Side-chain changes in a minibinder against a PepSY-like protein

The surface covered by the binder was a run of glutamate-rich strands and their adjoining loops on a putative beta-lactamase-inhibitor-like, PepSY-like protein from Bacteroidota. The 74-residue minibinder laid two helices across it. Every structure and effect described here came from computational prediction, and none was measured.

Target sequence: MKFTMLFFVLALSSGYAQAQKLKESEVPAAVKSAFAKRFPAVKQATWSKENATAFEAEFAVNHLEQSANFDAAGTWLATETEIKKGDLPSAVQATLSKEFAGYKIEEAEKAETSTGVFYEVEVEKGKTTYEIQISPEGKVLSKKEEKEGAEKD

Starting binder sequence: SFLQKYIKRVIETTEDIEEAIEELVENGGQMSPEERRAAIEKLRRLIDRLRHLLIKLYPSLIRRLRRHFPELFQ

Predicted structure:
């Protein structure tokens, strides 16, 4: 009875961007071709239109979630890859151990673009949670504390 | 956030599963054995992906619930 309302409230209060899920037939041929070339082992993906200019494929490889974004012409824009915390670069692990002593790494992903690479990491200690963007060299690029309702910008 | 990502992907994967089921139910009698086998394998992969998404979603949700509603865990 009230539990369905909780899920709706959480989704709405999180500032969920409305990505429009697409049928495969609605994806430009250039995008599908570019995806198949870049990810030849992937058998199926969920497609969505992230914004007016970006098409996103969401998929898994070896049970790790990934996404890839392309423009309508099939130009690769970005790839996000879920990674295990042990696969974070040693410089990133060192910075997290030093600057977030006592925090546990709960989630990690690698973001790749044409201009560079960074990591997004969720760390938690007790009731305090941070979402951190950090360069491969261990430079903290962004730090946001996750509080009740804090995920809205 | 990671939780929002997992929720979104669970919803999308569930929709893909529903579409794959509808395809088999509506078109299964007109499929060759090879076509039916491929459609079943597609459904199997989607179910497997959903399982792994739920394995990620559950602990992420529990961490958020413990933060905001610790009384649920007494």
């Amino acid at each position: 009875m009230k539990f369905t309302m909780l899920f709706f409230v959480l989704a709405l209060s999180s500032g969920y961007a409305q990505a429009q899920k697409l049928k495969e037939s609605e994806v430009p041929a250039a995008v599908k071709s570019a995806f198949a070339k870049r990810f030849p082992a992937v058998k199926q993906a969920t497609w969505s239109k992230e914004n007016a200019t970006a098409f996103e494929a969401e998929f898994a490889v070896n049970h790790l979630e990934q996404s890839a974004n392309f423009d309508a012409a099939g130009t690769w824009l970005a790839t996000e890859t879920e990674i295990k915390k042990g696969d974070l670069p040693s410089a990133v692990q060192a910075t997290l151990s030093k600057e977030f002593a006592g925090y546990k790494i709960e989630e990690a992903e690698k973001a790749e673009t044409s201009t560079g690479v960074f990591y997004e990491v969720e760390v938690e200690k007790g009731k305090t949670t941070y979402e951190i963007q950090i360069s491969p060299e261990g430079k903290v690029l962004s730090k946001k504390e996750e509080k009740e309702g804090a995920e809205k910008d | 956030s990671f939780l929002q990502k997992y929720i979104k992907r669970v919803i999308e994967t569930t929709e893909d599963i529903e579409e794959a089921i509808e395809e088999l139910v509506e078109n299964g009698g007109q499929m060759s054995p090879e076509e039916r086998r491929a459609a079943i394998e597609k459904l199997r992969r989607l179910i497997d992906r959903l399982r792994h998404l739920l394995i990620k979603l559950y602990p992420s949700l529990i961490r958020r619930l413990r933060r905001h509603f610790p009384e649920l865990f007494q």

Each round altered the best binder so far, called the working design, and was judged against it.

In the first round, with Arg9 to His and Glu12 to Ser in the binder's first helix, predicted binding weakened. Arg9 had formed salt bridges with target Glu58 and Glu65, whereas the shorter, mostly neutral histidine only touched Glu58 and hydrogen-bonded to Glu65. Ser12 replaced a repulsion from target Glu58 with a hydrogen bond but lost contact with target Lys21 and Thr46. The missing salt bridges were a plausible cause, although the changes were not separated.

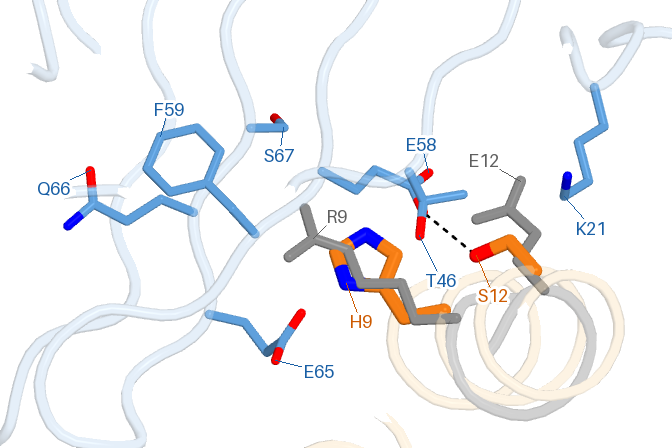
Arg9 to His and Glu12 to Ser, with old side chains gray, new ones orange, and target residues including Lys21, Glu58 and Glu65 blue. In every panel, a dashed line is a polar contact in that particular model; a bond that most other predictions lack is treated as absent in the text.

For Tyr6 to Asp, also in the first helix, the model expected binding to fall. The tyrosine had rested against target Glu107 and hydrogen-bonded to it. Aspartate did neither and set a negative charge beside that glutamate, so repulsion probably compounded the loss of contact.

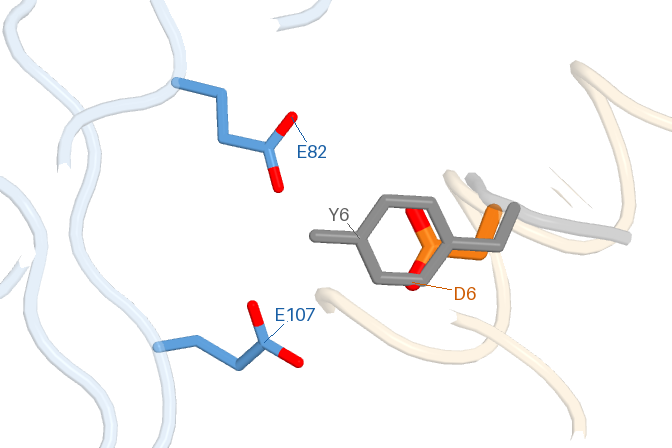
Tyr6 to Asp beside target Glu82 and Glu107.

The Glu12 to Phe change in the third round was predicted to help binding. Glutamate had touched target Lys21 and Thr46 while lying near the like charge of Glu58. Phenylalanine kept those contacts, removed the repulsion and reached target Ala19 and Ser48. A broad ring appeared to suit this patch of small side chains and the hydrocarbon stem of a lysine. Phe12 entered the working design.

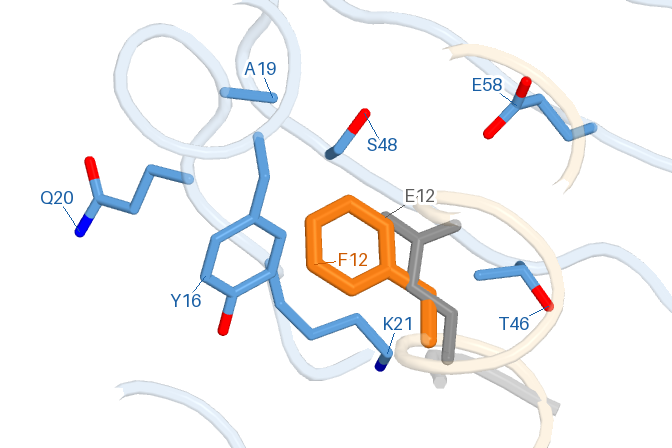
Glu12 to Phe among target Ala19, Lys21, Thr46, Ser48 and Glu58.

When Phe2 to Ala was combined with Asp48 to Asn, predicted affinity decreased sharply. At the start of the first helix, Phe2 had lain across target Glu107, Ala108, Glu109, Glu120, Glu122 and Glu131, of which alanine reached only Glu107. In the second helix, Asp48 had merely grazed target His63, and asparagine made no lasting contact. Loss of the ring was the likelier cause, though this round did not isolate it.

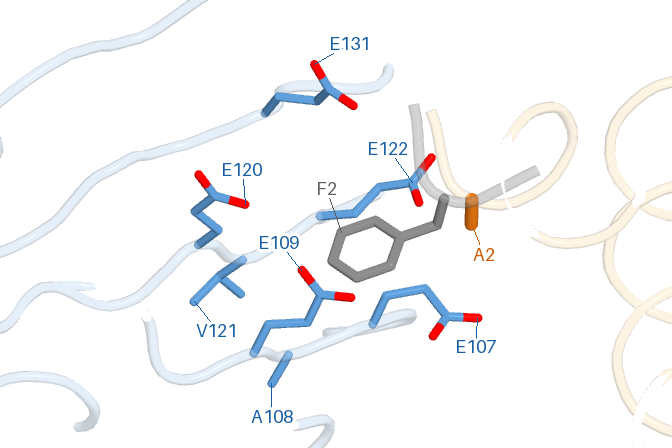
Phe2 to Ala against target Glu107, Ala108, Glu109, Glu120 and Glu122.

As modelled, Arg49 to Lys in the second helix was a large loss for binding. Lysine preserved the hydrogen bonds to target Thr46 and the backbone of Glu58, but gave up the salt bridge to Glu65 and the close fit against Glu58, Phe59 and Ala60. Positive charge alone was evidently insufficient, and the site seemed to need the reach and flat guanidinium group of arginine.

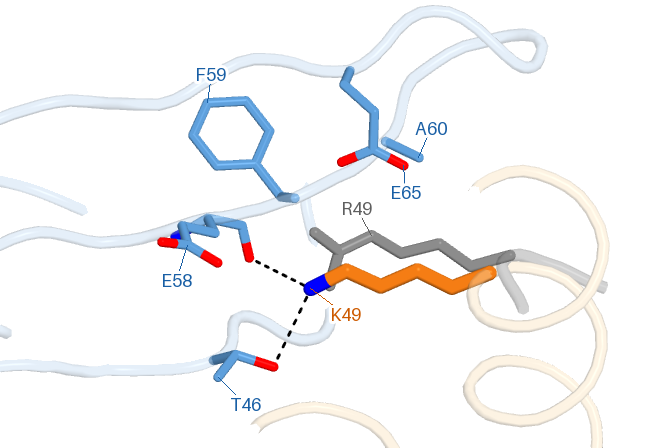
Arg49 to Lys among target Thr46, Glu58, Phe59, Ala60 and Glu65.

Carrying Glu15 to Ile in its first helix, the binder was predicted to bind much like the working design. Either side chain leaned on target Lys21, so the added hydrophobicity found no new partner. Binder Phe12 and Asp16 lost their contacts with target Thr46 at little apparent cost. The change was not kept.

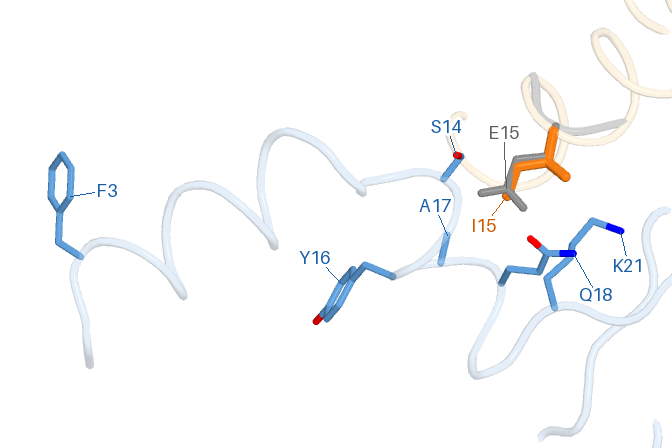
Glu15 to Ile near target Tyr16 and Lys21.

With Glu22 to Gln and Asp48 to Glu in the seventh round, computed binding weakened. Neutral glutamine lost the salt bridge that Glu22 had made from the first helix to target Lys2, and Glu48 did not retain the aspartate's faint contact with target His63. The broken charge pair may have mattered more, but the effect belonged to both changes together.

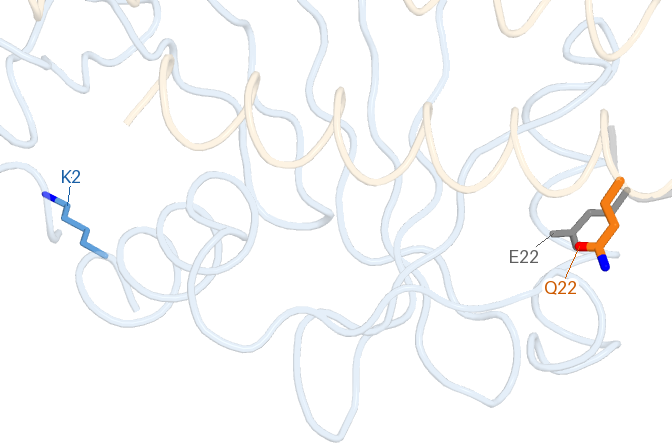
Glu22 to Gln beside target Lys2.

For His68 to Lys, late in the second helix, the model expected binding to hold. Histidine had rested on Glu148 in a target loop, while lysine only brushed that residue and Gly149. The added positive charge formed no salt bridge, suggesting that it had little to offer at this edge of the site. His68 was retained.

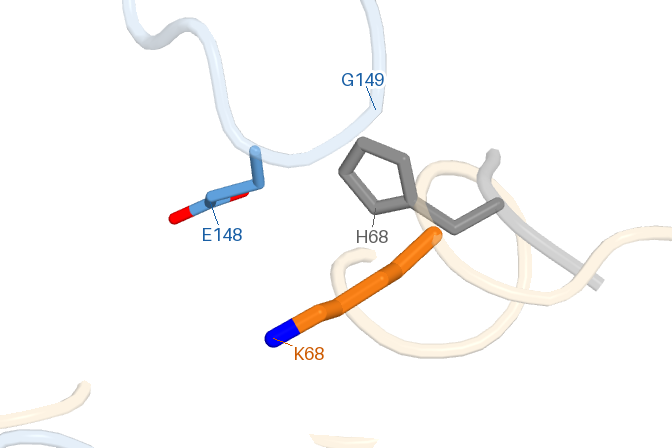
His68 to Lys near target Glu148 and Gly149.

The Tyr58 to Glu and Arg64 to Tyr changes, both in the second helix, were together predicted to help binding. Position 58 had no stable contact with the target before or after, and Tyr64 lost the arginine's marginal contact with target Glu151. Nearby, binder Arg63 exchanged its salt bridge to target Glu124 for simple packing. These contacts did not explain the gain. Both changes joined Phe12 in the working design.

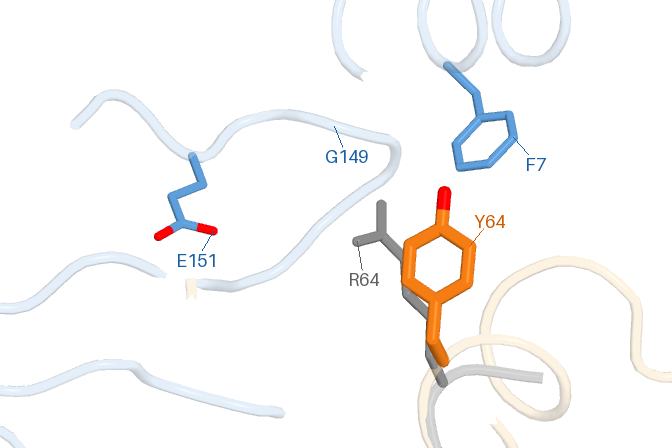
Arg64 to Tyr with target Phe7, Gly149 and Glu151.

When His68 to Asn was paired with Leu72 to Tyr, predicted affinity stayed about level. Asparagine lay against target Glu148 as histidine had, and Tyr72, in the binder's terminal loop, reached target Met5 where leucine had found no regular partner. Binder Lys42 and Arg45 also gained hydrogen bonds to target Gln44. The additional contacts brought no evident benefit, and neither change was adopted.

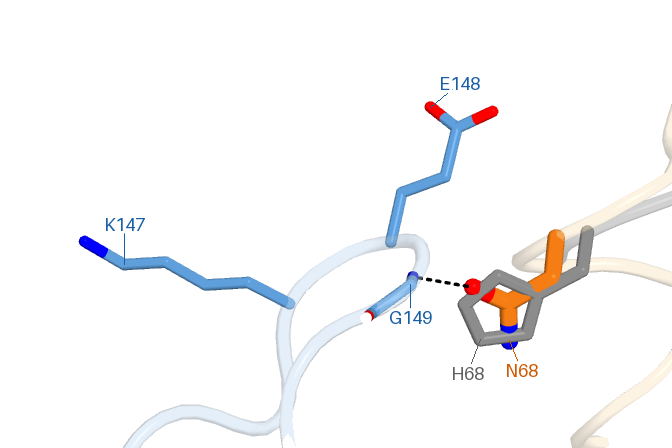
His68 to Asn beside target Lys147, Glu148 and Gly149.

Judged by the prediction, Glu15 to Met made little difference to binding. The flexible methionine settled against target Lys21, just as glutamate and the branched isoleucine had. Position 15 therefore seemed tolerant of both charge and shape, and the working design kept its glutamate.

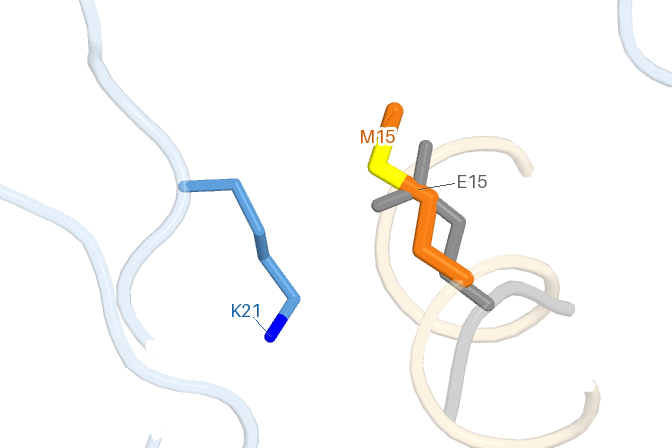
Glu15 to Met beside target Lys21.

Carrying Leu46 to Arg and Arg63 to Trp in its second helix, the binder was expected to bind less well than the working design. Arg46 kept the leucine's contact with target Gln44 and added a hydrogen bond to the backbone of Ala45. Arg63, however, had formed salt bridges with target Glu106, Glu107 and Glu122, and tryptophan made no persistent contact. Binder Tyr6 also left target Glu107. Disengagement from this acidic cluster probably outweighed anything gained at position 46.

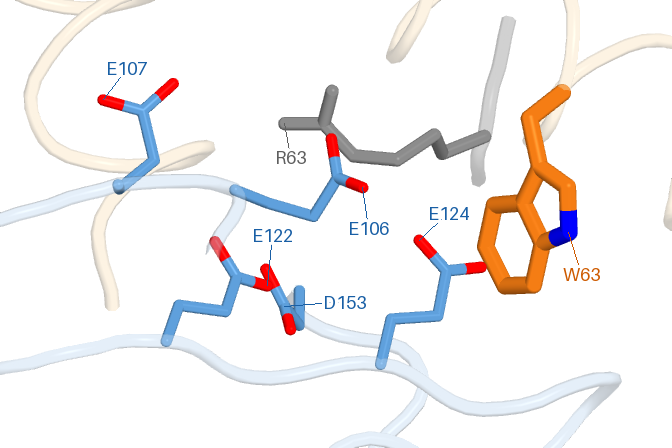
Arg63 to Trp near target Glu106, Glu107, Glu122 and Glu124.

With Gln4 to Ser and Tyr64 to Leu, modelled binding weakened. In the first helix, Gln4 had lain against target Ser14, whereas the shorter serine only skimmed target Glu151. Neither residue at position 64 held a steady contact. Binder Tyr6 again lost its hold on target Glu107, a possible indirect cost, but the contacts did not show which change was responsible.

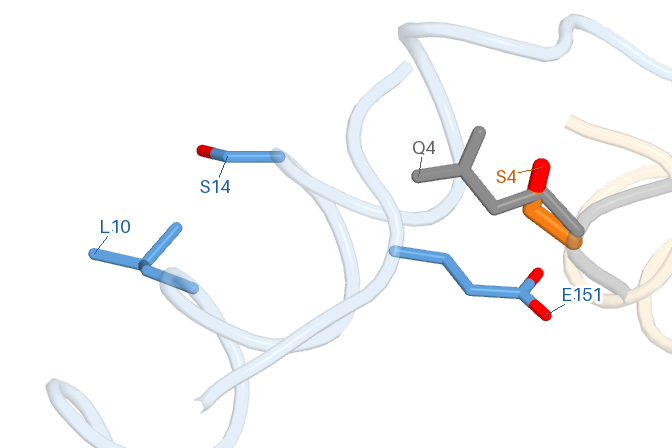
Gln4 to Ser with target Leu10, Ser14 and Glu151.

For Lys42 to Glu in the second helix, the model expected binding to fall. Both side chains touched target Gln44, but binder Leu46 lost its contact with that residue, and binder Arg49 parted from target Ala60 and the backbone of Glu58. The charge reversal may have unsettled this stretch of helix or lessened attraction to the acidic target.

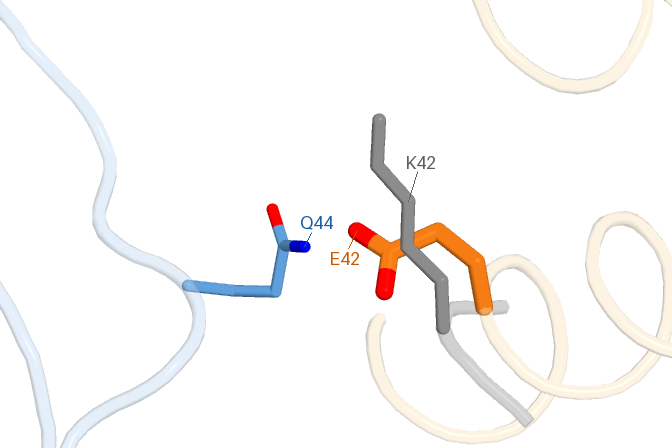
Lys42 to Glu beside target Gln44.

The Arg49 to Thr and Leu53 to Asn changes, a turn apart on the second helix, were predicted to hurt binding. The short threonine reduced the arginine's whole network to a glancing contact with target Glu65, while Asn53 rested on Glu65 as leucine had. Binder Arg9 also lost its salt bridge to that glutamate. New contacts from binder His52 and Lys56 to target glutamates may explain why the penalty was milder than with Lys49.

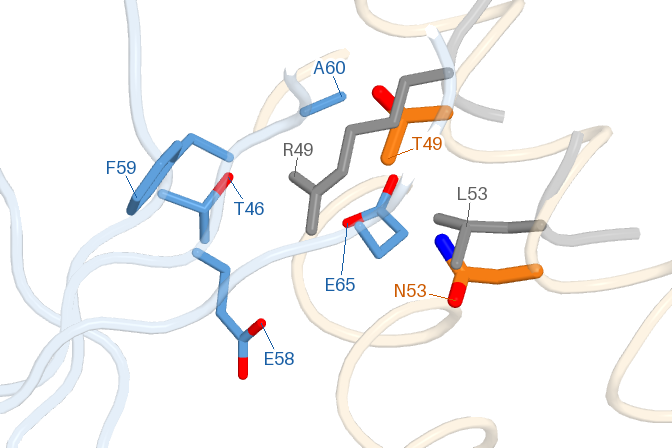
Arg49 to Thr and Leu53 to Asn among target Thr46, Glu58, Phe59, Ala60 and Glu65.

When Phe12 to Thr accompanied Lys42 to Tyr, predicted affinity decreased. Threonine still touched target Lys21 but no longer covered Ala19, Thr46 or Ser48, while Tyr42 met target Gln44 as lysine had. The result was consistent with a benefit from the ring's size at position 12, beyond the removal of a charge, although Tyr42 could also have contributed.

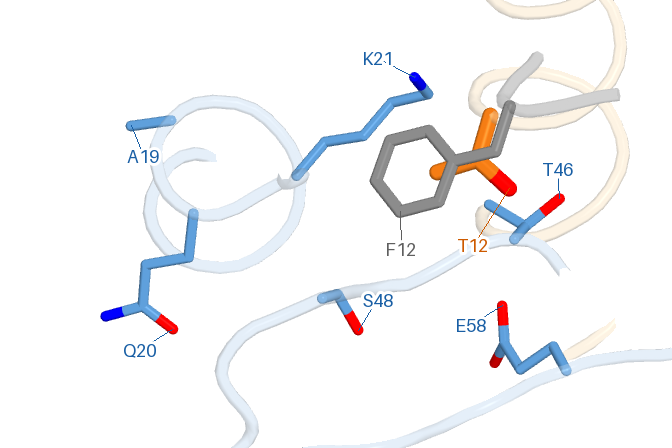
Phe12 to Thr among target Ala19, Lys21, Thr46 and Ser48.

On the computed evidence, Phe2 to Asp was a large loss for binding. Of the target surface that the ring had covered, aspartate touched only Glu107, and its charge lay close to those of Glu107 and Glu122. Binder Lys5 and Arg63 also lost salt bridges to target Glu80 and Glu122, respectively. Together with the alanine round, this suggested a need for bulky packing at position 2, with repulsion a further liability.

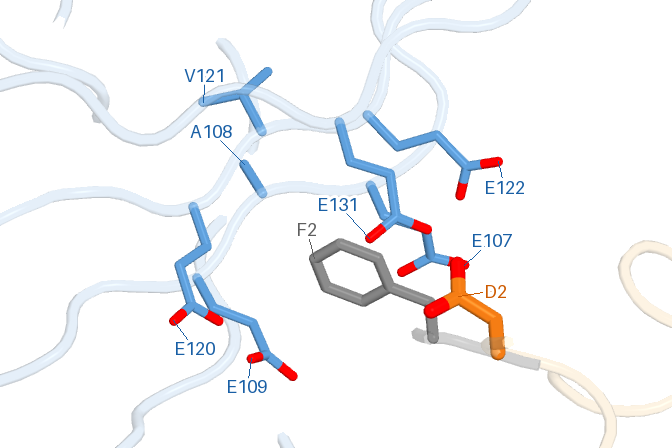
Phe2 to Asp against target Glu107, Ala108, Glu109, Glu120 and Glu122.

The best design overall was that of the ninth round, which carried Glu12 to Phe, Tyr58 to Glu and Arg64 to Tyr. It was predicted to bind better than the starting design, and its interface was modelled with confidence.

Final binder sequence: SFLQKYIKRVIFTTEDIEEAIEELVENGGQMSPEERRAAIEKLRRLIDRLRHLLIKLEPSLIRYLRRHFPELFQ

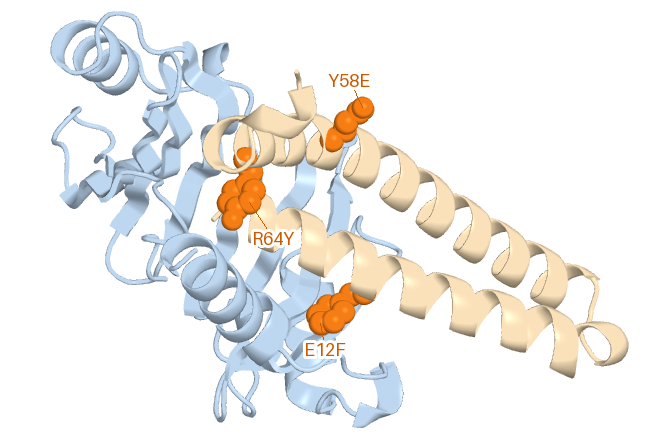
The whole final complex, with the target pale blue, the binder pale orange and the side chains that differ from the start as orange spheres.

The predictions favored a binder that combined aromatic packing with well-placed positive charge. They preferred phenylalanine at position 2, over target Ala108 and the surrounding glutamates, and at position 12, over target Ala19, Lys21, Thr46 and Ser48. Position 49 called for arginine, which even lysine could not replace, and Tyr6 suited target Glu107. Arginine also appeared preferable at position 9, facing target Glu58 and Glu65, and at position 63, facing target Glu106, Glu107 and Glu122, although that evidence came from paired changes. Binder Glu58 and Tyr64 were favored jointly for reasons the contacts left open, while positions 15 and 68 tolerated the substitutions tried. The changes to avoid, according to the predictions, were shrinking the phenylalanines, replacing the salt-bridging arginines, and placing acidic side chains at positions 2, 6 or 42.